# Substitutions in a nanobody against a Thermus HicB antitoxin

The target was a HicB family antitoxin from a type II toxin-antitoxin system of Thermus.

Target sequence: MRVLRFDGSQKRRVYETPMGDGWVQEWPTGRCRAWWEGPGGEREDLGDFPSLEEAYEALEEAFIRRVVEAGLDEEEDDPQSLADPF

Starting nanobody: QWQLVESGGGLVQAGGSLRLSCTASGFTVSKWMMGWYRQTAGNEREWVALIPRSGFPAYADSVKGRFTISRDNAKNTVYLQMNSLKPEDTAVYYCTAQDLYGPDGTETYWGQGTPVTVSS

In silico complex, binder last:
């Protein structure tokens, strides 16, 4: 009888960014869990995935969302120079 | 054997432009998180820009609107276009790569650095 070893899972940091860190936990079955740790240590659970690649895709989507929310994705022109036509 | 080689640094007058290049060997830049950091003497390294696998870039507030990170997959090279340079941009600039598939998690690789001096 084969004993399932839950402590045989491995956690690793797969993203290190100024907007926080991306983490994956992988089980021997191939199942993965991903989460984001914000710069203040707050955890955002991203769910379970059947592969590392799908977990990485979820982490990258979280990175993009955090970048957009922080306004760090865009070149900002001088706001006084823009006129918005209707 | 993998390497990151930065180039393009130098002396430039304030208001000028420079383009930094980071050519990778031993791995493919489009499959990793690539980035630029900079360091002045006596200070910690400061984040400048990141470009993830998707190509969606992120910038520090201090360079947003002036600097652009990009990559050329055919040349296996990442660029930092620096416009409207200021004396406070003076630093040694480092290219970084994060291996997302490393056996012990992400390993960050650093180039040797390319110095940039912006004179007033």

The site comprised a strand (R12 to E16), neighbouring loops, and a helix bearing acidic E53 and E60 alongside Y56, F63, I64, V67 and V68. Numbering is sequential along each chain and follows no antibody scheme. All structures and binding outcomes were computed, and none was tested by experiment. Each round altered the best design so far, called the reference, which was initially the starting nanobody.

1. Following A58V in CDR2, predicted binding was greatly reduced. The alanine had rested against target V67, and the variant could not be placed reliably on the target. Branched valine probably needed more room than this hydrophobic contact allowed.

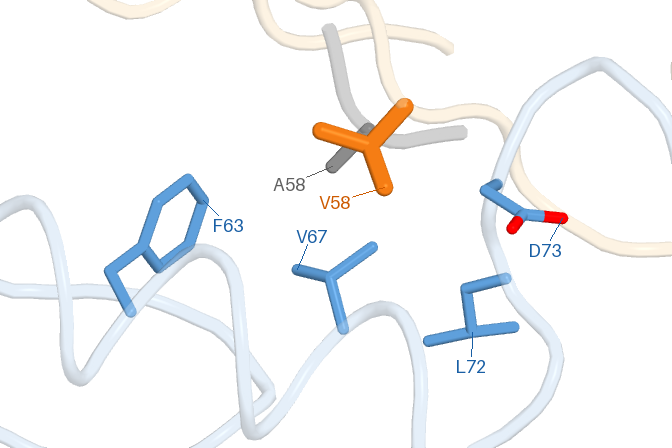
A58V is shown with the old side chain gray, the new one orange, and target F63, V67, L72 and D73 blue. Throughout, dashed lines are the polar contacts of just the one model drawn; the text follows the consensus of the predictions, so the two can differ.

2. The variant with R53K and A58M, both in CDR2, was predicted to be strongly affinity-lowering. No dependable complex emerged. Shorter lysine may have weakened the salt bridge from R53 to target E53, or methionine may have crowded target V67; the pair left these effects unresolved.

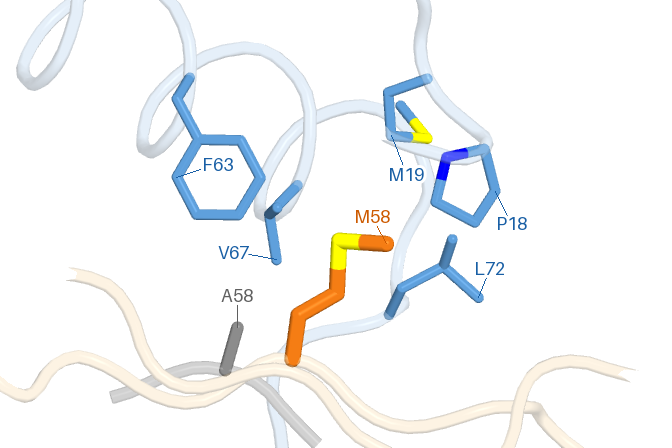
A58M is shown with target P18, M19, F63, V67 and L72.

3. Upon M33V in CDR1 and S54R in CDR2, the complex was expected to form far less readily. M33 had lain against target Y15 and F63, while S54 had made a backbone hydrogen bond with target E60. The variant's placement was uncertain, so lost reach at 33 and excess bulk at 54 both remained possible causes.

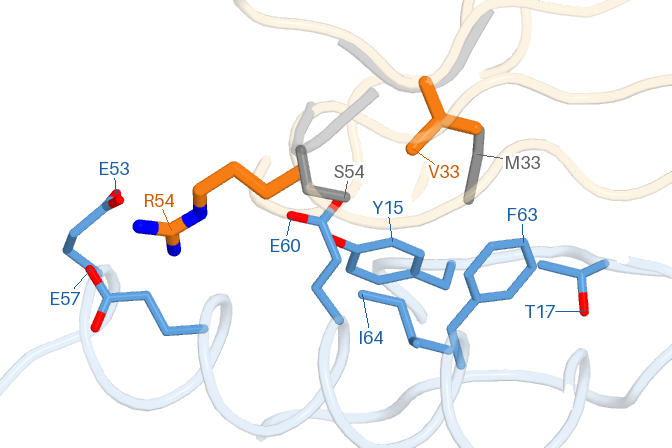
M33V and S54R are laid onto the earlier design's pose, near target Y15, E60 and F63.

4. The binder bearing P52Y in CDR2 and Y101R in CDR3 was predicted to hold the target far worse than the reference. P52 had fitted against target E60 and F63, and Y101 had touched target Y56 while hydrogen-bonding to E53. Either substitution could have disturbed this fit along the helix, but the model settled on no clear arrangement.

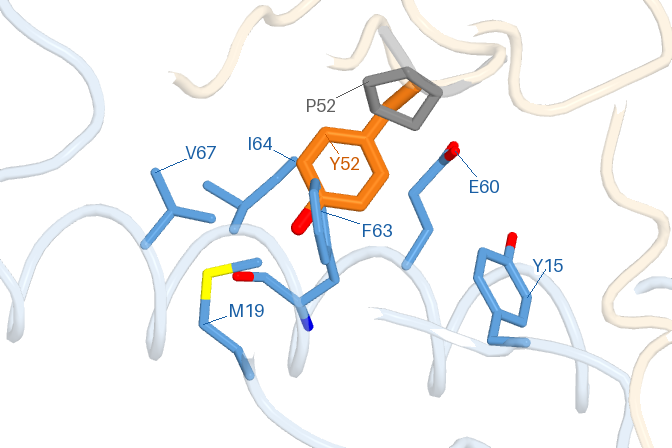
P52Y is laid onto the earlier design's pose, near target E60, F63 and I64.

5. With A58P in CDR2 and L100D in CDR3, the variant was computed to be a far worse binder than the reference. Its position on the target was ill defined. Both original residues had made nonpolar contacts, A58 with target V67 and L100 with target Y15 and Y56, which a backbone constraint or a new charge could have upset.

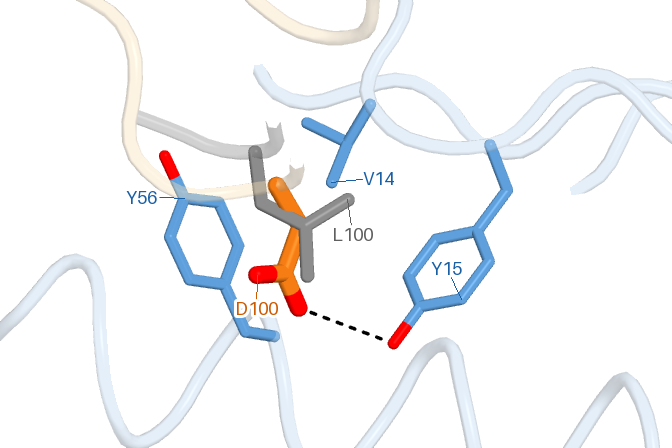
L100D, one of the paired substitutions, is shown with target V14, Y15 and Y56.

6. Following L100D alone, predicted binding was reduced. Aspartate kept the backbone hydrogen bond to target Y56 but lost leucine's packing against Y15 and Y56, suggesting that a carboxylate suited this aromatic surface poorly. The milder loss implied that A58P had added to the damage in round 5.

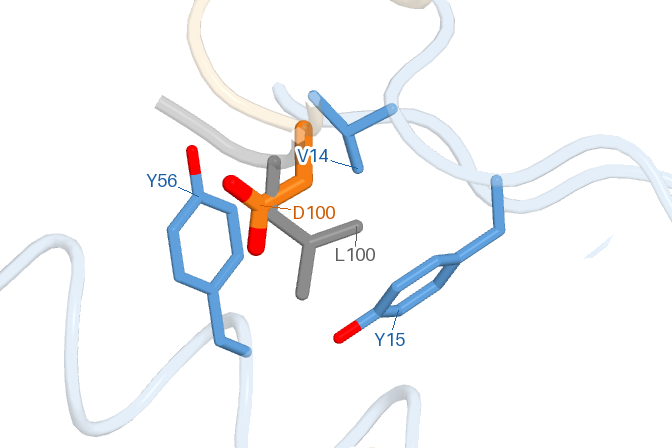
L100D is shown with target V14, Y15 and Y56.

7. The variant with Y59V in CDR2 and G105E in CDR3 was predicted to be affinity-lowering. V59 retained the main-chain hydrogen bond with target L72, and E105 lay against target R12 and R13, which glycine had only grazed. These contacts did not explain the loss.

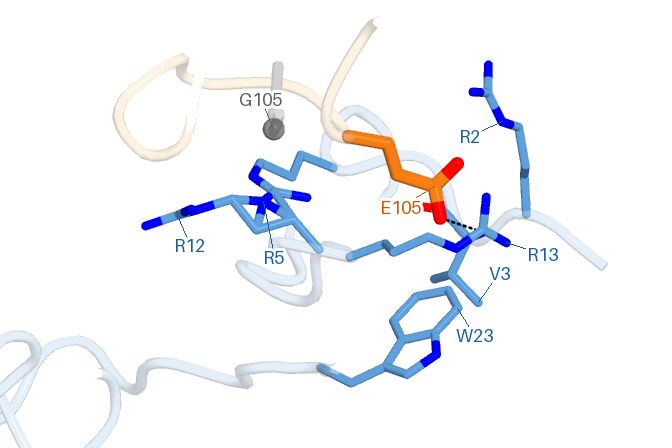
G105E is shown with target R2, R5, R12 and R13.

8. Upon L100P, the complex was expected to form more readily, and this variant became the reference. Proline preserved leucine's contacts with target Y15 and Y56 and also reached V14. Elsewhere, binder D104 gained a salt bridge to target R2, and binder S54 a hydrogen bond to target E60. The ring may have steadied CDR3 while keeping it nonpolar.

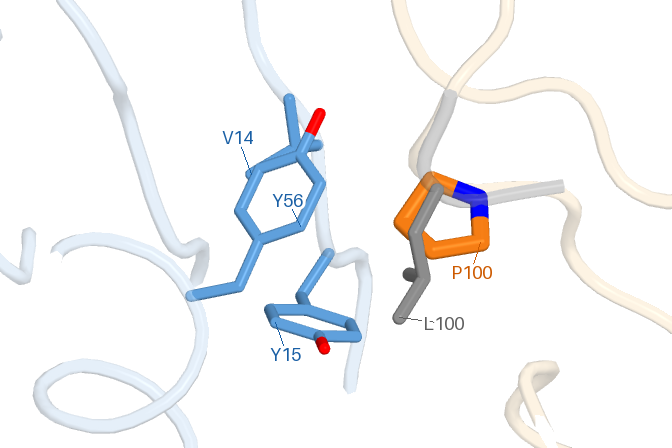
L100P is shown with target V14, Y15 and Y56.

9. The binder bearing Q98E in CDR3 was predicted to hold the target far worse than the reference. Like glutamine, glutamate touched target E16 and hydrogen-bonded to its backbone, but it brought two negative charges together. Repulsion was the likely cause, although binder P100 also lost contact with target Y15.

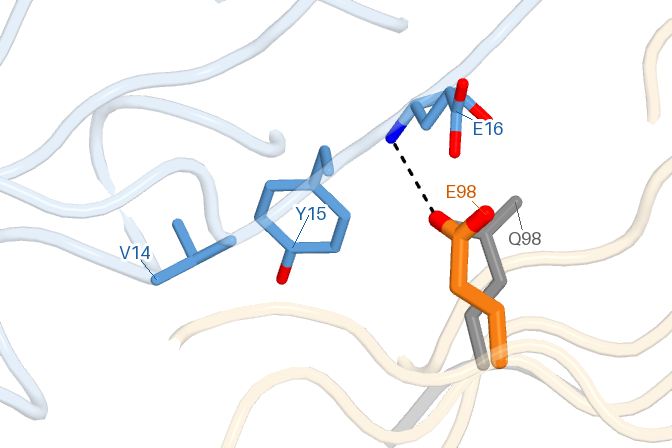
Q98E is shown with target V14, Y15 and E16.

10. The Y59M variant was computed to be a better binder than the reference and replaced it. Methionine kept the main-chain bond to target L72 but, in this model, gave up tyrosine's contact with E74. Binder P57 now met target E74, and framework K64 rested against target G71, so the benefit may have come from small adjustments nearby.

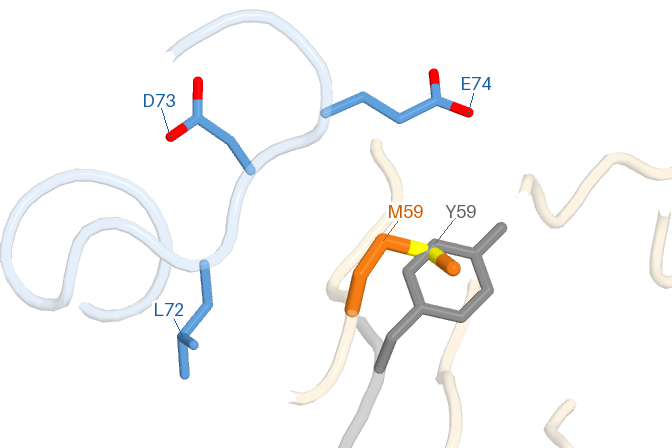
Y59M is shown with target L72, D73 and E74.

11. Following R53I in CDR2, predicted binding was reduced. Isoleucine made a backbone hydrogen bond with target E60 but could not replace arginine's salt bridge to target E53. This acidic part of the helix appeared to favor a positively charged partner.

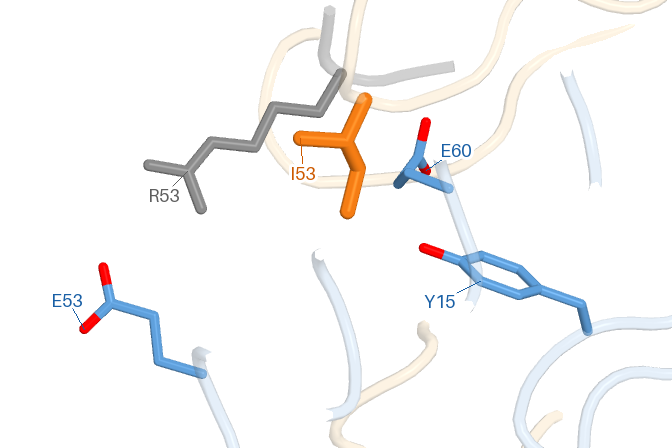
R53I is shown with target Y15, E53 and E60.

12. Variant T106L, in CDR3, was predicted to be roughly affinity-preserving and was not retained. Leucine kept threonine's main-chain bond to target R13 and its contacts from V14 to E16, and added packing against R13. Losses elsewhere, including the hydrogen bond from binder T108 to target E16, may have offset that addition.

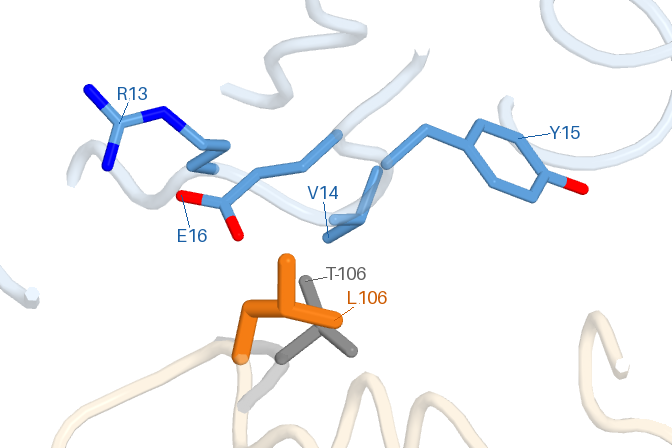
T106L is shown with target R13, V14, Y15 and E16.

13. Upon P57T in CDR2 together with T106L, the complex was expected to form more readily, and both entered the reference. T57 touched target E74 as proline had, L106 behaved as in round 12, and binder K64 gained a hydrogen bond to the backbone of target D73. Since T106L alone had been neutral, the gain probably required P57T, by itself or in combination, perhaps through a less constrained backbone.

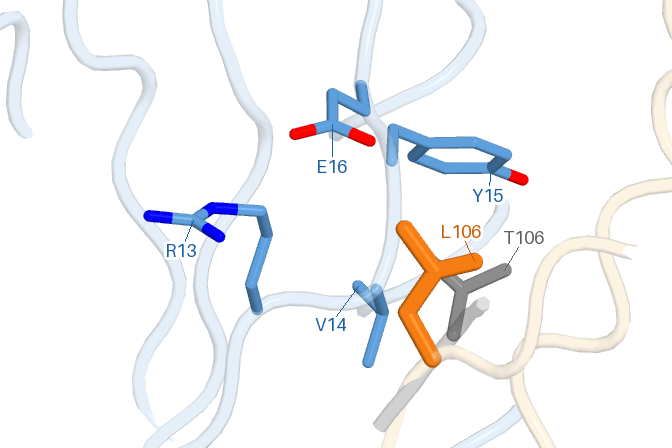
T106L, one of the paired substitutions, is shown with target R13 to E16.

14. The binder bearing L106P was predicted to hold the target worse than the reference. Proline still lay along target R13 to E16, but the main-chain hydrogen bond to R13 disappeared. Unlike threonine and leucine, proline has no amide hydrogen, which probably prevented it from pairing with the strand.

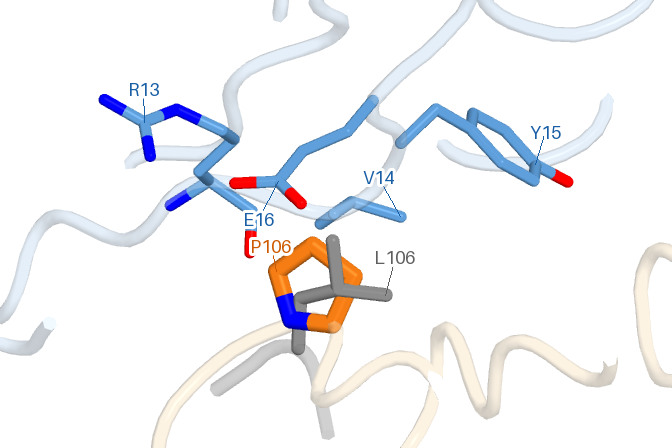
L106P is shown with target R13, V14, Y15 and E16.

15. With M59W in CDR2 and G105Q in CDR3, the variant was computed to be a far worse binder than the reference. W59 kept the bond to target L72 and added contact with D73, while Q105 merely brushed target M1. Hydrogen bonds from binder K64 to target D73 and from binder D104 to target M1 were lost. Either larger residue might have displaced its neighbours.

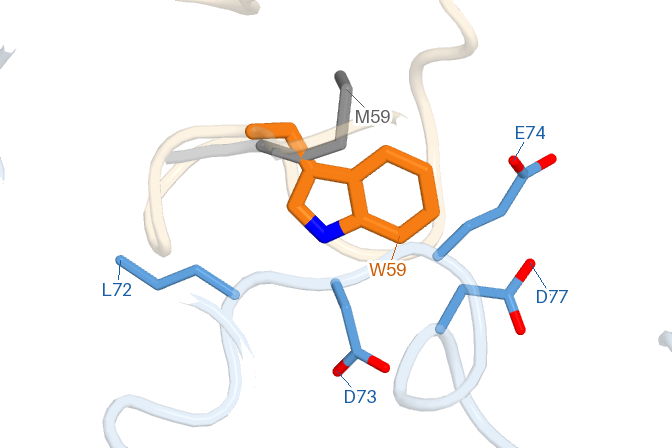
M59W is shown with target L72, D73, E74 and D77.

16. Following S54T in CDR2, predicted binding was essentially unaltered, and serine was retained. S54 had hydrogen-bonded to target E60, whereas threonine only skimmed E60 and I64. Those bonds apparently contributed little, perhaps because water could satisfy the same groups.

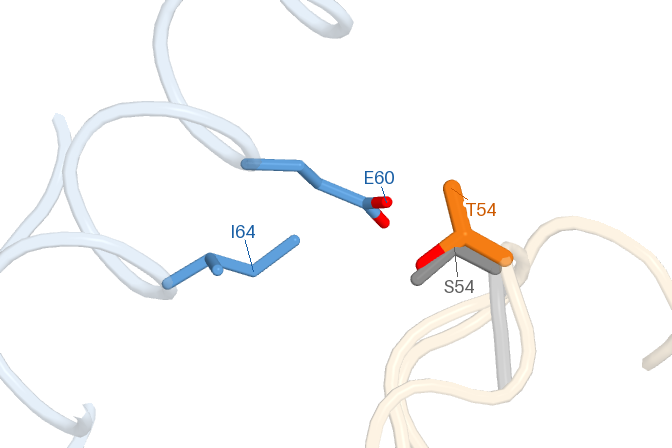
S54T is shown with target E60 and I64.

The best design was that of round 13, which carried P57T, Y59M, L100P and T106L. Its interface was modelled with confidence, and it was predicted to bind far better than the starting nanobody.

Final sequence: QWQLVESGGGLVQAGGSLRLSCTASGFTVSKWMMGWYRQTAGNEREWVALIPRSGFTAMADSVKGRFTISRDNAKNTVYLQMNSLKPEDTAVYYCTAQDPYGPDGLETYWGQGTPVTVSS

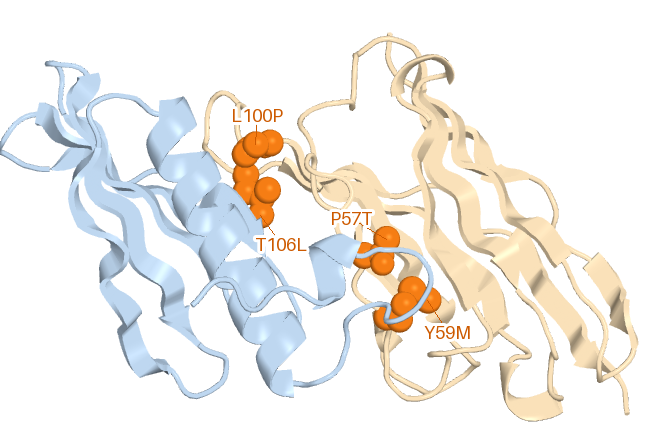
The final complex is shown with the target pale blue, the binder pale orange, and the side chains that differ from the start as orange spheres.

Along the target helix, the predictions favored a binder with nonpolar M33, L50, P52 and F56 over the patch from F63 to V68, a small alanine at 58, and arginine at 53 opposite target E53. In CDR3 they favored neutral glutamine at 98 beside target E16 and proline at 100, which lay with Y101 against target Y56. Positions 59 and 106 paired with the target backbone; methionine did best at 59, and leucine at 106 did best accompanied by threonine at 57.

The predictions disfavored acidic residues at 98 or 100, loss of the charge at 53, proline at 106, and larger side chains at 58. They also argued for keeping glycine at 105, although its replacements were examined only in pairs.